Scientist: The target is a bacterial polymerase nucleotidyl transferase domain-containing protein: MVKKTINKKVLNQILHFSNLLKEEGISYDKLILFGSFAKGTNHKYSDIDLCVVSKIFDKDYQGWFDRLWRIKSKEDIDINPMPFTPDDLTNKYYTLASEIRKTGIVIQ

The starting nanobody, numbered sequentially rather than by an antibody scheme, is: QVQLVESGGGVVQPGRSLRLSCAASGFTGTIYLMGWYRQAPGKQRELVASIRASDSSTNYADSVKGRFTISRDNSKNTMYLQMNSLKPEDTAVYYCATLILDDDYLTQYWGQGTQVTVSS

Predicted complex (target, then binder):
């Protein structure tokens, strides 16, 4: 199918963020790049949209959202982390989940 | 040109095993991540398993944990998917995919797929 090309700097930021998650003791199943970088429509100032998939997000979604954003903010990382459960990712009524399934690139 | 060649698909009875292979060739740079995806009729493609080249860390879909094992032969740029205890629900076209880092860019490539059918 159509090949998707991503700047190495994007990968390095995702890996840095993944290490911060591990240091915080946050378990995840996988990281999926989506949005403009996954579609190839990004520009110099685009943020990196990153889906973080884990069963732990099933309870207190807003608390986890806030914690992920706090982690990225400490290190000035240009990532927009979005917590998803595995069930969220398969939910056909969730428009963002549909985008991620169609255009997302699994990084880890 | 980059080529991903899958092999090892077939028709098997439930409970049996298959081993898929994916050989990557024709690229410059280094493989960052290799993975297997599958697509059953009427369903969207899903990740089955992946392996990161740098440290061999793996990720599995919940539906295959404990039954499938992904591995890689570093010397041949080939990855394998050992599929044990196969179920009818595993019936799908299985696709090899790679992320290849070349210069400053990471690019995803896809194979043409191999059919796996699990039926009595």
């Amino acid at each position: 199918m159509v090949k998707k090309t991503i700047n190495k700097k994007v990968l390095n930021q995702i890996l840095h963020f993944s290490n911060l998650l591990k240091e915080e003791g946050i378990s995840y199943d996988k990281l999926i790049l989506f949005g403009s970088f996954a579609k190839g429509t990004n520009h110099k100032y685009s943020d990196i949209d990153l889906c973080v998939v884990s069963k732990i997000f099933d309870k207190d979604y807003q608390g986890w959202f806030d914690r992920l954003w706090r982690i990225k903010s400490k290190e000035d990382i240009d990532i927009n982390p979005m917590p998803f459960t595995p069930d969220d990712l398969t939910n056909k009524y969730y428009t963002l989940a549909s985008e991620i399934r169609k255009t997302g690139i699994v990084i880890q | 040109q980059v080529q991903l060649v899958e092999s090892g698909g077939g028709v098997v009875q439930p409970g049996r095993s298959l081993r898929l292979s994916c050989a990557a060739s024709g690229f410059t740079g280094t493989i960052y991540l290799m993975g297997w995806y599958r697509q059953a009729p009427g369903k969207q493609r899903e990740l089955v398993a992946s392996i990161r080249a740098s440290d061999s860390s793996t990720n599995y879909a919940d539906s295959v944990k404990g039954r499938f094992t992904i591995s890689r032969d570093n010397s041949k740029n080939t990855m394998y998917l050992q599929m044990n205890s196969l179920k009818p629900e595993d019936t799908a076209v299985y696709y090899c995919a790679t992320l290849i880092l070349d210069d400053d860019y990471l690019t995803q490539y896809w194979g043409q797929g191999t059919q796996v059918t699990v039926s009595s």

Colleague: All structures and outcomes here come from computation, not experiment.

Scientist: Does Leu33→Ile/Asn59→Lys in the nanobody tend to improve or spoil binding?

Colleague: It tends to spoil predicted binding. Originally, Leu33 grazes the target's C-terminal strand and Asn59 hydrogen-bonds to the backbone of target Asp29. The variant has no reliable pose, so losing that bond is only a possible explanation.

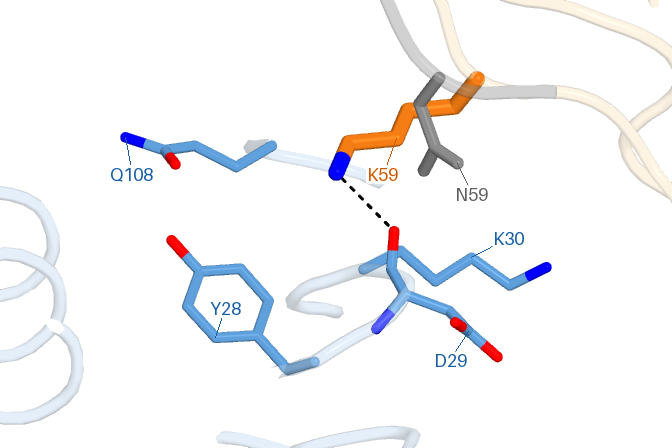
Asn59→Lys near target Tyr28, Asp29, Lys30 and Gln108, with the old side chain gray, the new one orange and target residues blue. Only one of the repeated predictions is pictured each time, with dashes for its possible hydrogen bonds; the discussion ignores those that don't recur across predictions.

Scientist: What is your best estimate for Arg52→Ala/Leu106→Thr: does it strengthen, weaken or preserve binding?

Colleague: It weakens it greatly, by this estimate. Arg52 starts near the like-charged target Lys22, while Leu106 rests against target Ile6 and Leu11. Small, polar threonine may suit that hydrophobic patch poorly, but the new pose is uncertain and the two effects cannot be separated.

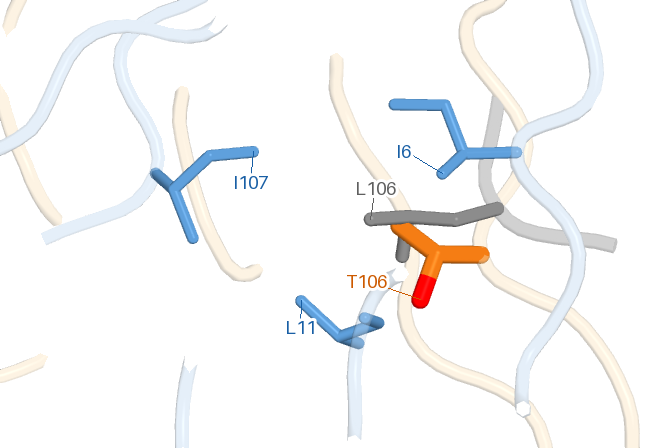
Leu106→Thr beside target Ile6, Leu11 and Ile107.

Scientist: Is Leu99→Asn/Gln108→Glu deleterious to binding?

Colleague: Yes, it is predicted to be. In the starting design, Leu99 lies against target Ile105, and the binder's Gln108 pairs backbone to backbone with target Lys4. Without a dependable model of the variant, the contacts cannot explain the loss.

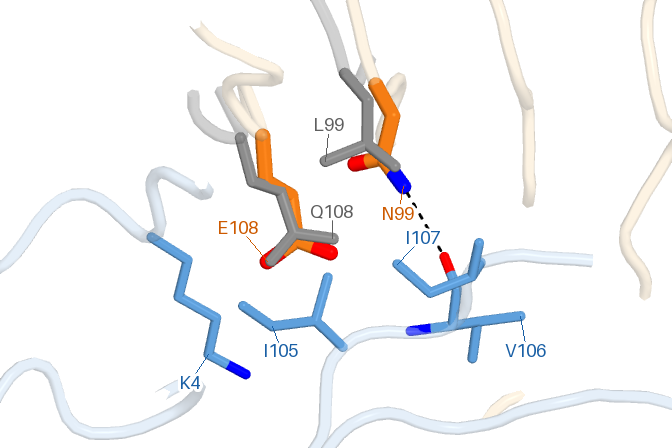
Leu99→Asn/Gln108→Glu with target Lys4, Ile105, Val106 and Ile107.

Scientist: Does Tyr32→Val bring about stronger binding than the current lead, still the starting design?

Colleague: No, modelled binding weakens sharply. Tyr32 covers target Leu11, Leu15 and Ile107 and hydrogen-bonds to the Ile107 backbone. No trustworthy pose emerges, but valine's side chain cannot make that bond and is probably too short to span the patch.

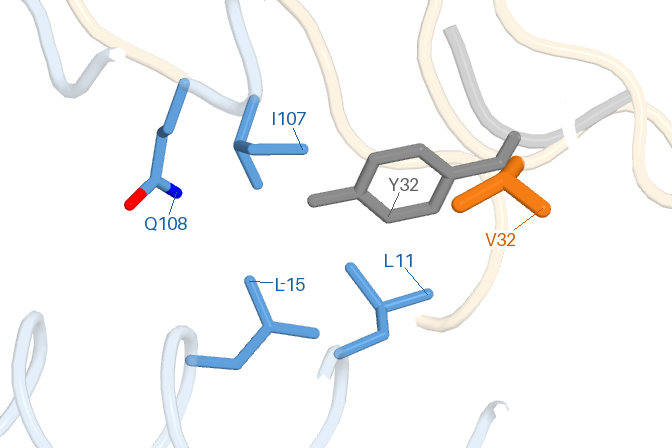
Tyr32→Val with target Leu11, Leu15, Ile107 and Gln108.

Scientist: Does Asp102→Thr tend to help or harm binding?

Colleague: It tends to help, in the prediction, and becomes the current lead. Asp102 has no lasting contact, and threonine only brushes target Lys8. Elsewhere, Gln44 and Asn59 gain hydrogen bonds to target Ser98 and Lys30, respectively, and Leu101 reaches target Leu11. The benefit may be indirect, through the shape of the CDR3 loop.

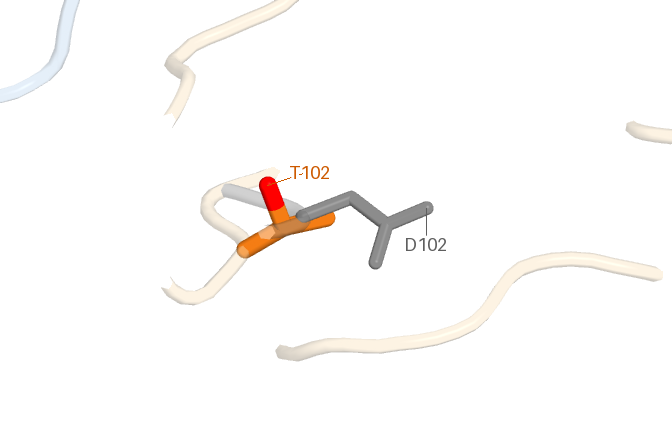
Asp102→Thr, with no target residue near enough to draw.

Scientist: Would you estimate that Thr102→Asp/Tyr105→Asn strengthens, weakens or preserves binding?

Colleague: Weakens, by this estimate. Tyr105 lies across target Thr5 and Asn7, whereas the smaller asparagine touches only Thr5. Asn59's bond to target Lys30 and Leu101's contact with target Leu11 also vanish, plausibly because Thr102 is reverted.

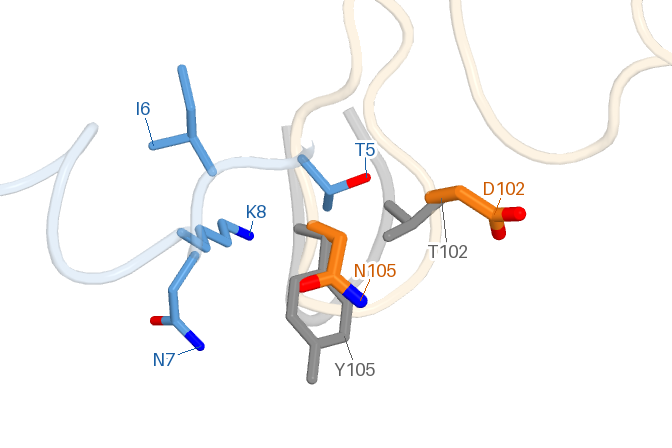
Thr102→Asp/Tyr105→Asn along target Thr5, Ile6, Asn7 and Lys8.

Scientist: Is Asp104→Glu deleterious?

Colleague: No, it is computed to be advantageous, and joins Thr102 in the current lead. Both residues are acidic and make the same backbone hydrogen bond with target Lys8, while Tyr105 loses contact with target Asn7. The contacts leave this gain unexplained.

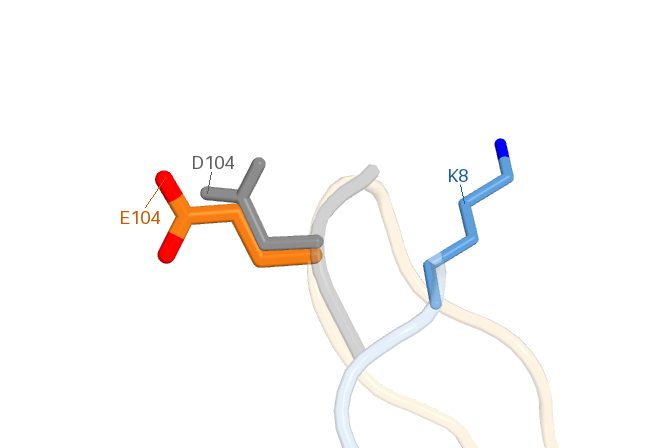
Asp104→Glu next to target Lys8.

Scientist: Does Asn59→Gln/Tyr109→Trp give stronger binding than the current lead?

Colleague: No, predicted binding weakens. Gln59 keeps the contacts with target Asp29 and Lys30, and Trp109 adds target Met1 to Lys3. However, Tyr95 loses target Met1, Trp110 shifts from it to Val2, and Leu106 stops packing against target Ile6. The larger ring may disturb its neighbours, though neither replacement is tested alone.

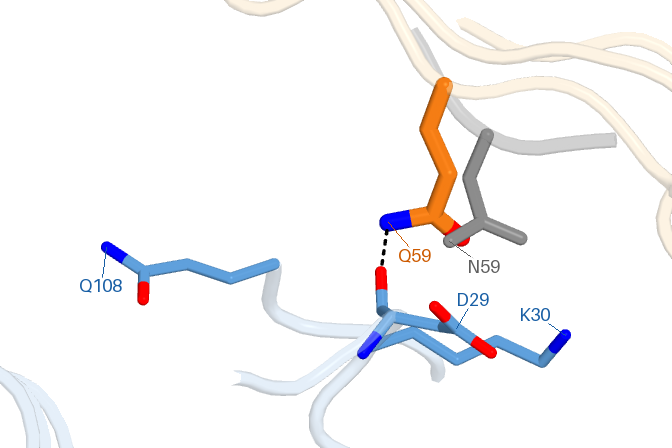
Asn59→Gln near target Asp29, Lys30 and Gln108.

Scientist: Does Leu101→Phe/Thr107→Pro tend to improve or spoil binding?

Colleague: It is expected to spoil it badly. In the current lead, Leu101 meets target Lys8 and Leu11, while Thr107 touches target Lys3 and hydrogen-bonds to Thr5. Proline lacks a backbone NH and could distort the paired strand, and phenylalanine may fit poorly, but there is no reliable pose to check either idea.

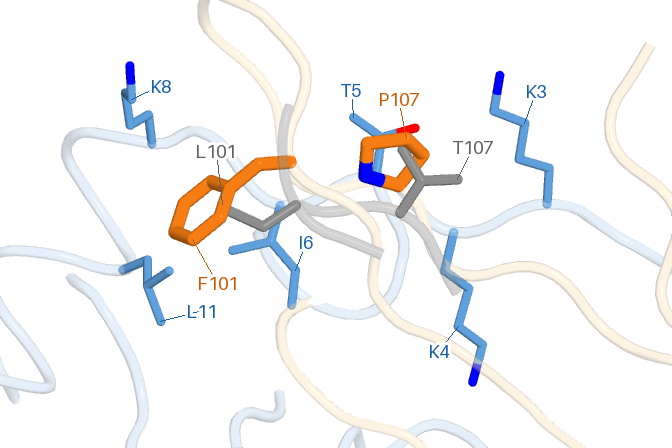
Leu101→Phe/Thr107→Pro alongside target Lys3 through Ile6, Lys8 and Leu11.

Scientist: What is your estimate for Tyr32→Trp/Arg52→Leu: stronger, weaker or unchanged binding?

Colleague: Stronger, by this estimate, and both enter the current lead. Trp32 keeps the bond to the target's Ile107 backbone and the contact with Leu11, trading packing against Ile107 for Leu15. Leu52 still touches target Gln108 but removes a positive charge near target Lys22. The broader ring, reduced repulsion or both could be responsible.

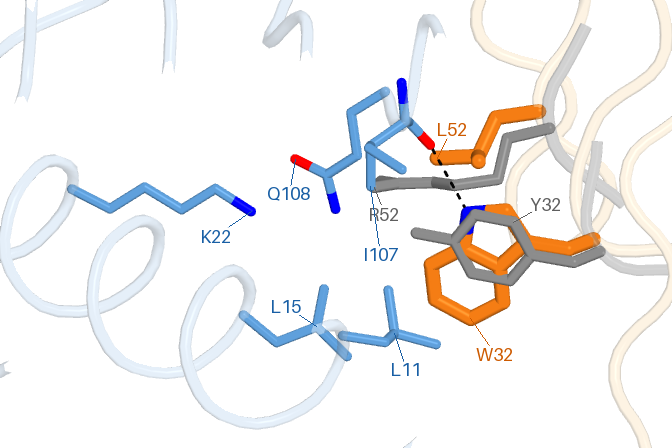
Tyr32→Trp/Arg52→Leu with target Leu11, Leu15, Lys22, Ile107 and Gln108.

Scientist: Is Asp103→Glu deleterious to binding?

Colleague: No, it is predicted to be about neutral, so Asp103 stays. Either acid merely skims target Lys8, which suggests the extra length has little to engage.

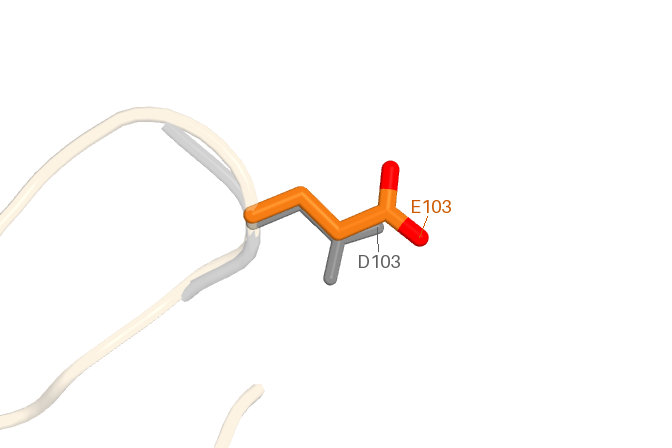
Asp103→Glu, with no target residue close enough to show.

Scientist: Does Asn59→Arg/Leu106→Gly bring about stronger binding?

Colleague: No, computed binding weakens. Position 59 exchanges hydrogen bonds with target Asp29 and Lys30 for bonds with Tyr28. Gly106 retains the backbone bond to target Ile6 but has no side chain to cover Ile6 and Leu11. Binder Trp32 and Leu33 gain packing while Leu99 and Leu101 lose some, so poorer hydrophobic coverage by CDR3 may outweigh the gains.

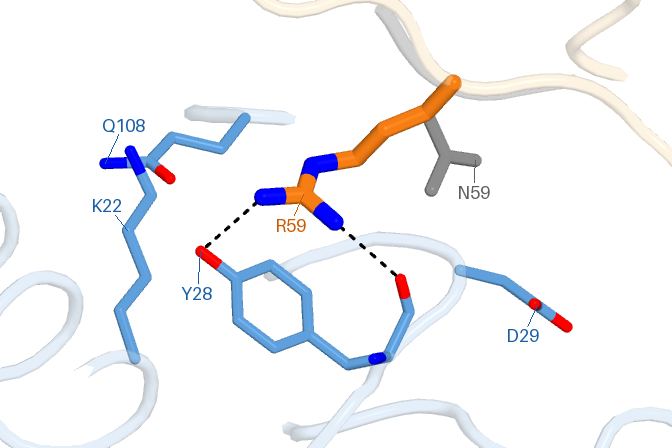
Asn59→Arg near target Lys22, Tyr28, Asp29 and Gln108, with the old binder laid onto the new pose.

Scientist: Does Leu99→Thr tend to improve or spoil binding?

Colleague: It seems to do neither in the prediction, and Leu99 stays. Leucine sits against target Ile105 and Ile107, whereas threonine only grazes Ile105 and Val106. That packing apparently contributes little here.

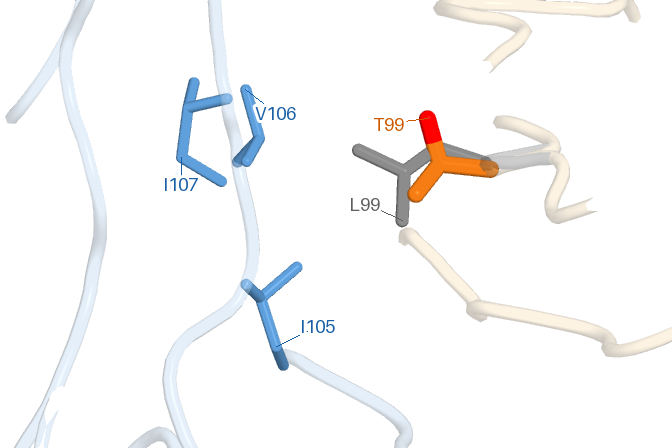
Leu99→Thr beside target Ile105, Val106 and Ile107.

Scientist: Would you expect Leu33→Met to strengthen, weaken or preserve binding?

Colleague: It roughly preserves it, by this estimate, so Leu33 remains. Methionine extends the contact from target Gln108 to Val106 and Ile107, while binder Lys65 comes near the like-charged target Lys55. More contact need not mean a better design.

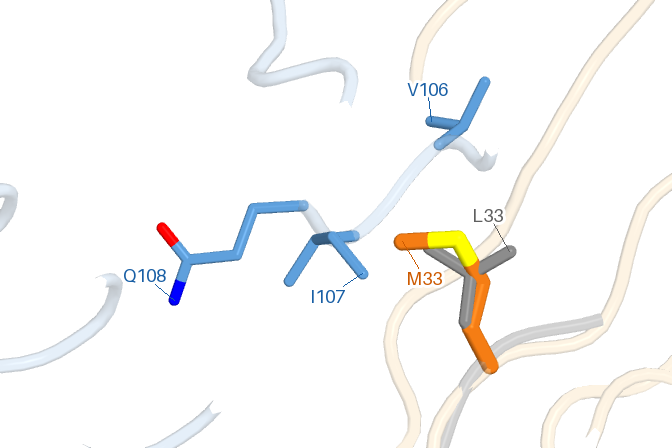
Leu33→Met beside target Val106, Ile107 and Gln108.

Scientist: Is Leu101→Tyr deleterious?

Colleague: Yes, it is predicted to be severely so. Leucine touches both target Lys8 and Leu11, but tyrosine keeps only Lys8. Its bulky, polar-tipped ring probably cannot settle against the helix as leucine does.

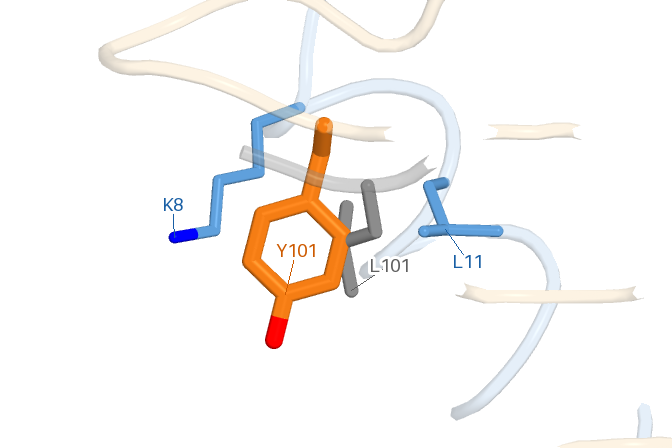
Leu101→Tyr with target Lys8 and Leu11.

Scientist: Does Leu101→Ile give stronger binding than the current lead?

Colleague: No, modelled binding weakens. Contacts with target Lys8 and Leu11 persist, and Thr107 even adds packing against target Thr5, so the contacts do not account for it. Branching nearer the backbone may give a poorer fit.

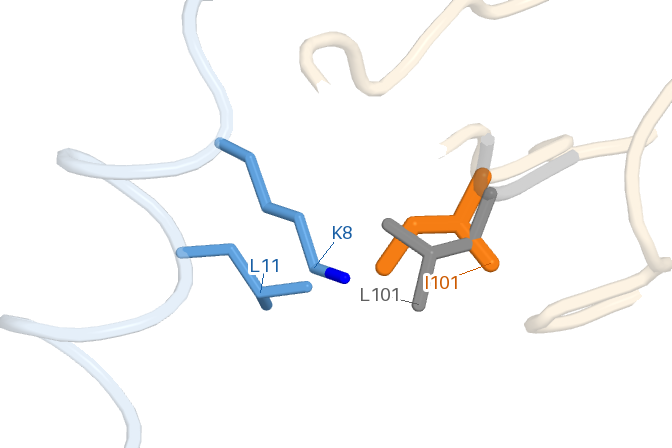
Leu101→Ile with target Lys8 and Leu11.

Scientist: Which design is best overall?

Colleague: The one carrying Tyr32→Trp/Arg52→Leu/Asp102→Thr/Asp104→Glu, which has a confidently modelled interface and is predicted to bind far better than the start: QVQLVESGGGVVQPGRSLRLSCAASGFTGTIWLMGWYRQAPGKQRELVASILASDSSTNYADSVKGRFTISRDNSKNTMYLQMNSLKPEDTAVYYCATLILTDEYLTQYWGQGTQVTVSS

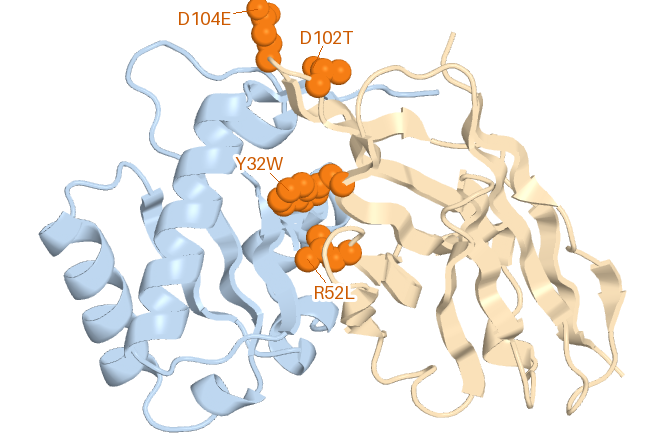
The final complex, with the target pale blue, the binder pale orange and side chains differing from the start as orange spheres.

Scientist: What does this target want from a binder?

Colleague: The predictions favor a CDR3 running along the target's N-terminal strand, with binder residues 104, 106 and 108 bonding backbone to backbone with target Lys8, Ile6 and Lys4. Around target Leu11, they favor leucines at binder positions 101 and 106, plus a large aromatic at 32 that can donate a hydrogen bond to the target's Ile107 backbone.

They also prefer Thr102 and Glu104 in the binder and, alongside Trp32, an uncharged Leu52. Binder Gln44 and Asn59 supply hydrogen bonds, while positions 33, 99 and 103 tolerate the single replacements tried.

The clearest things to avoid are valine at 32 and tyrosine or isoleucine at 101. Shrinking Leu106, replacing Asn59 and putting proline at 107 also look unfavorable, though that evidence comes only from paired replacements.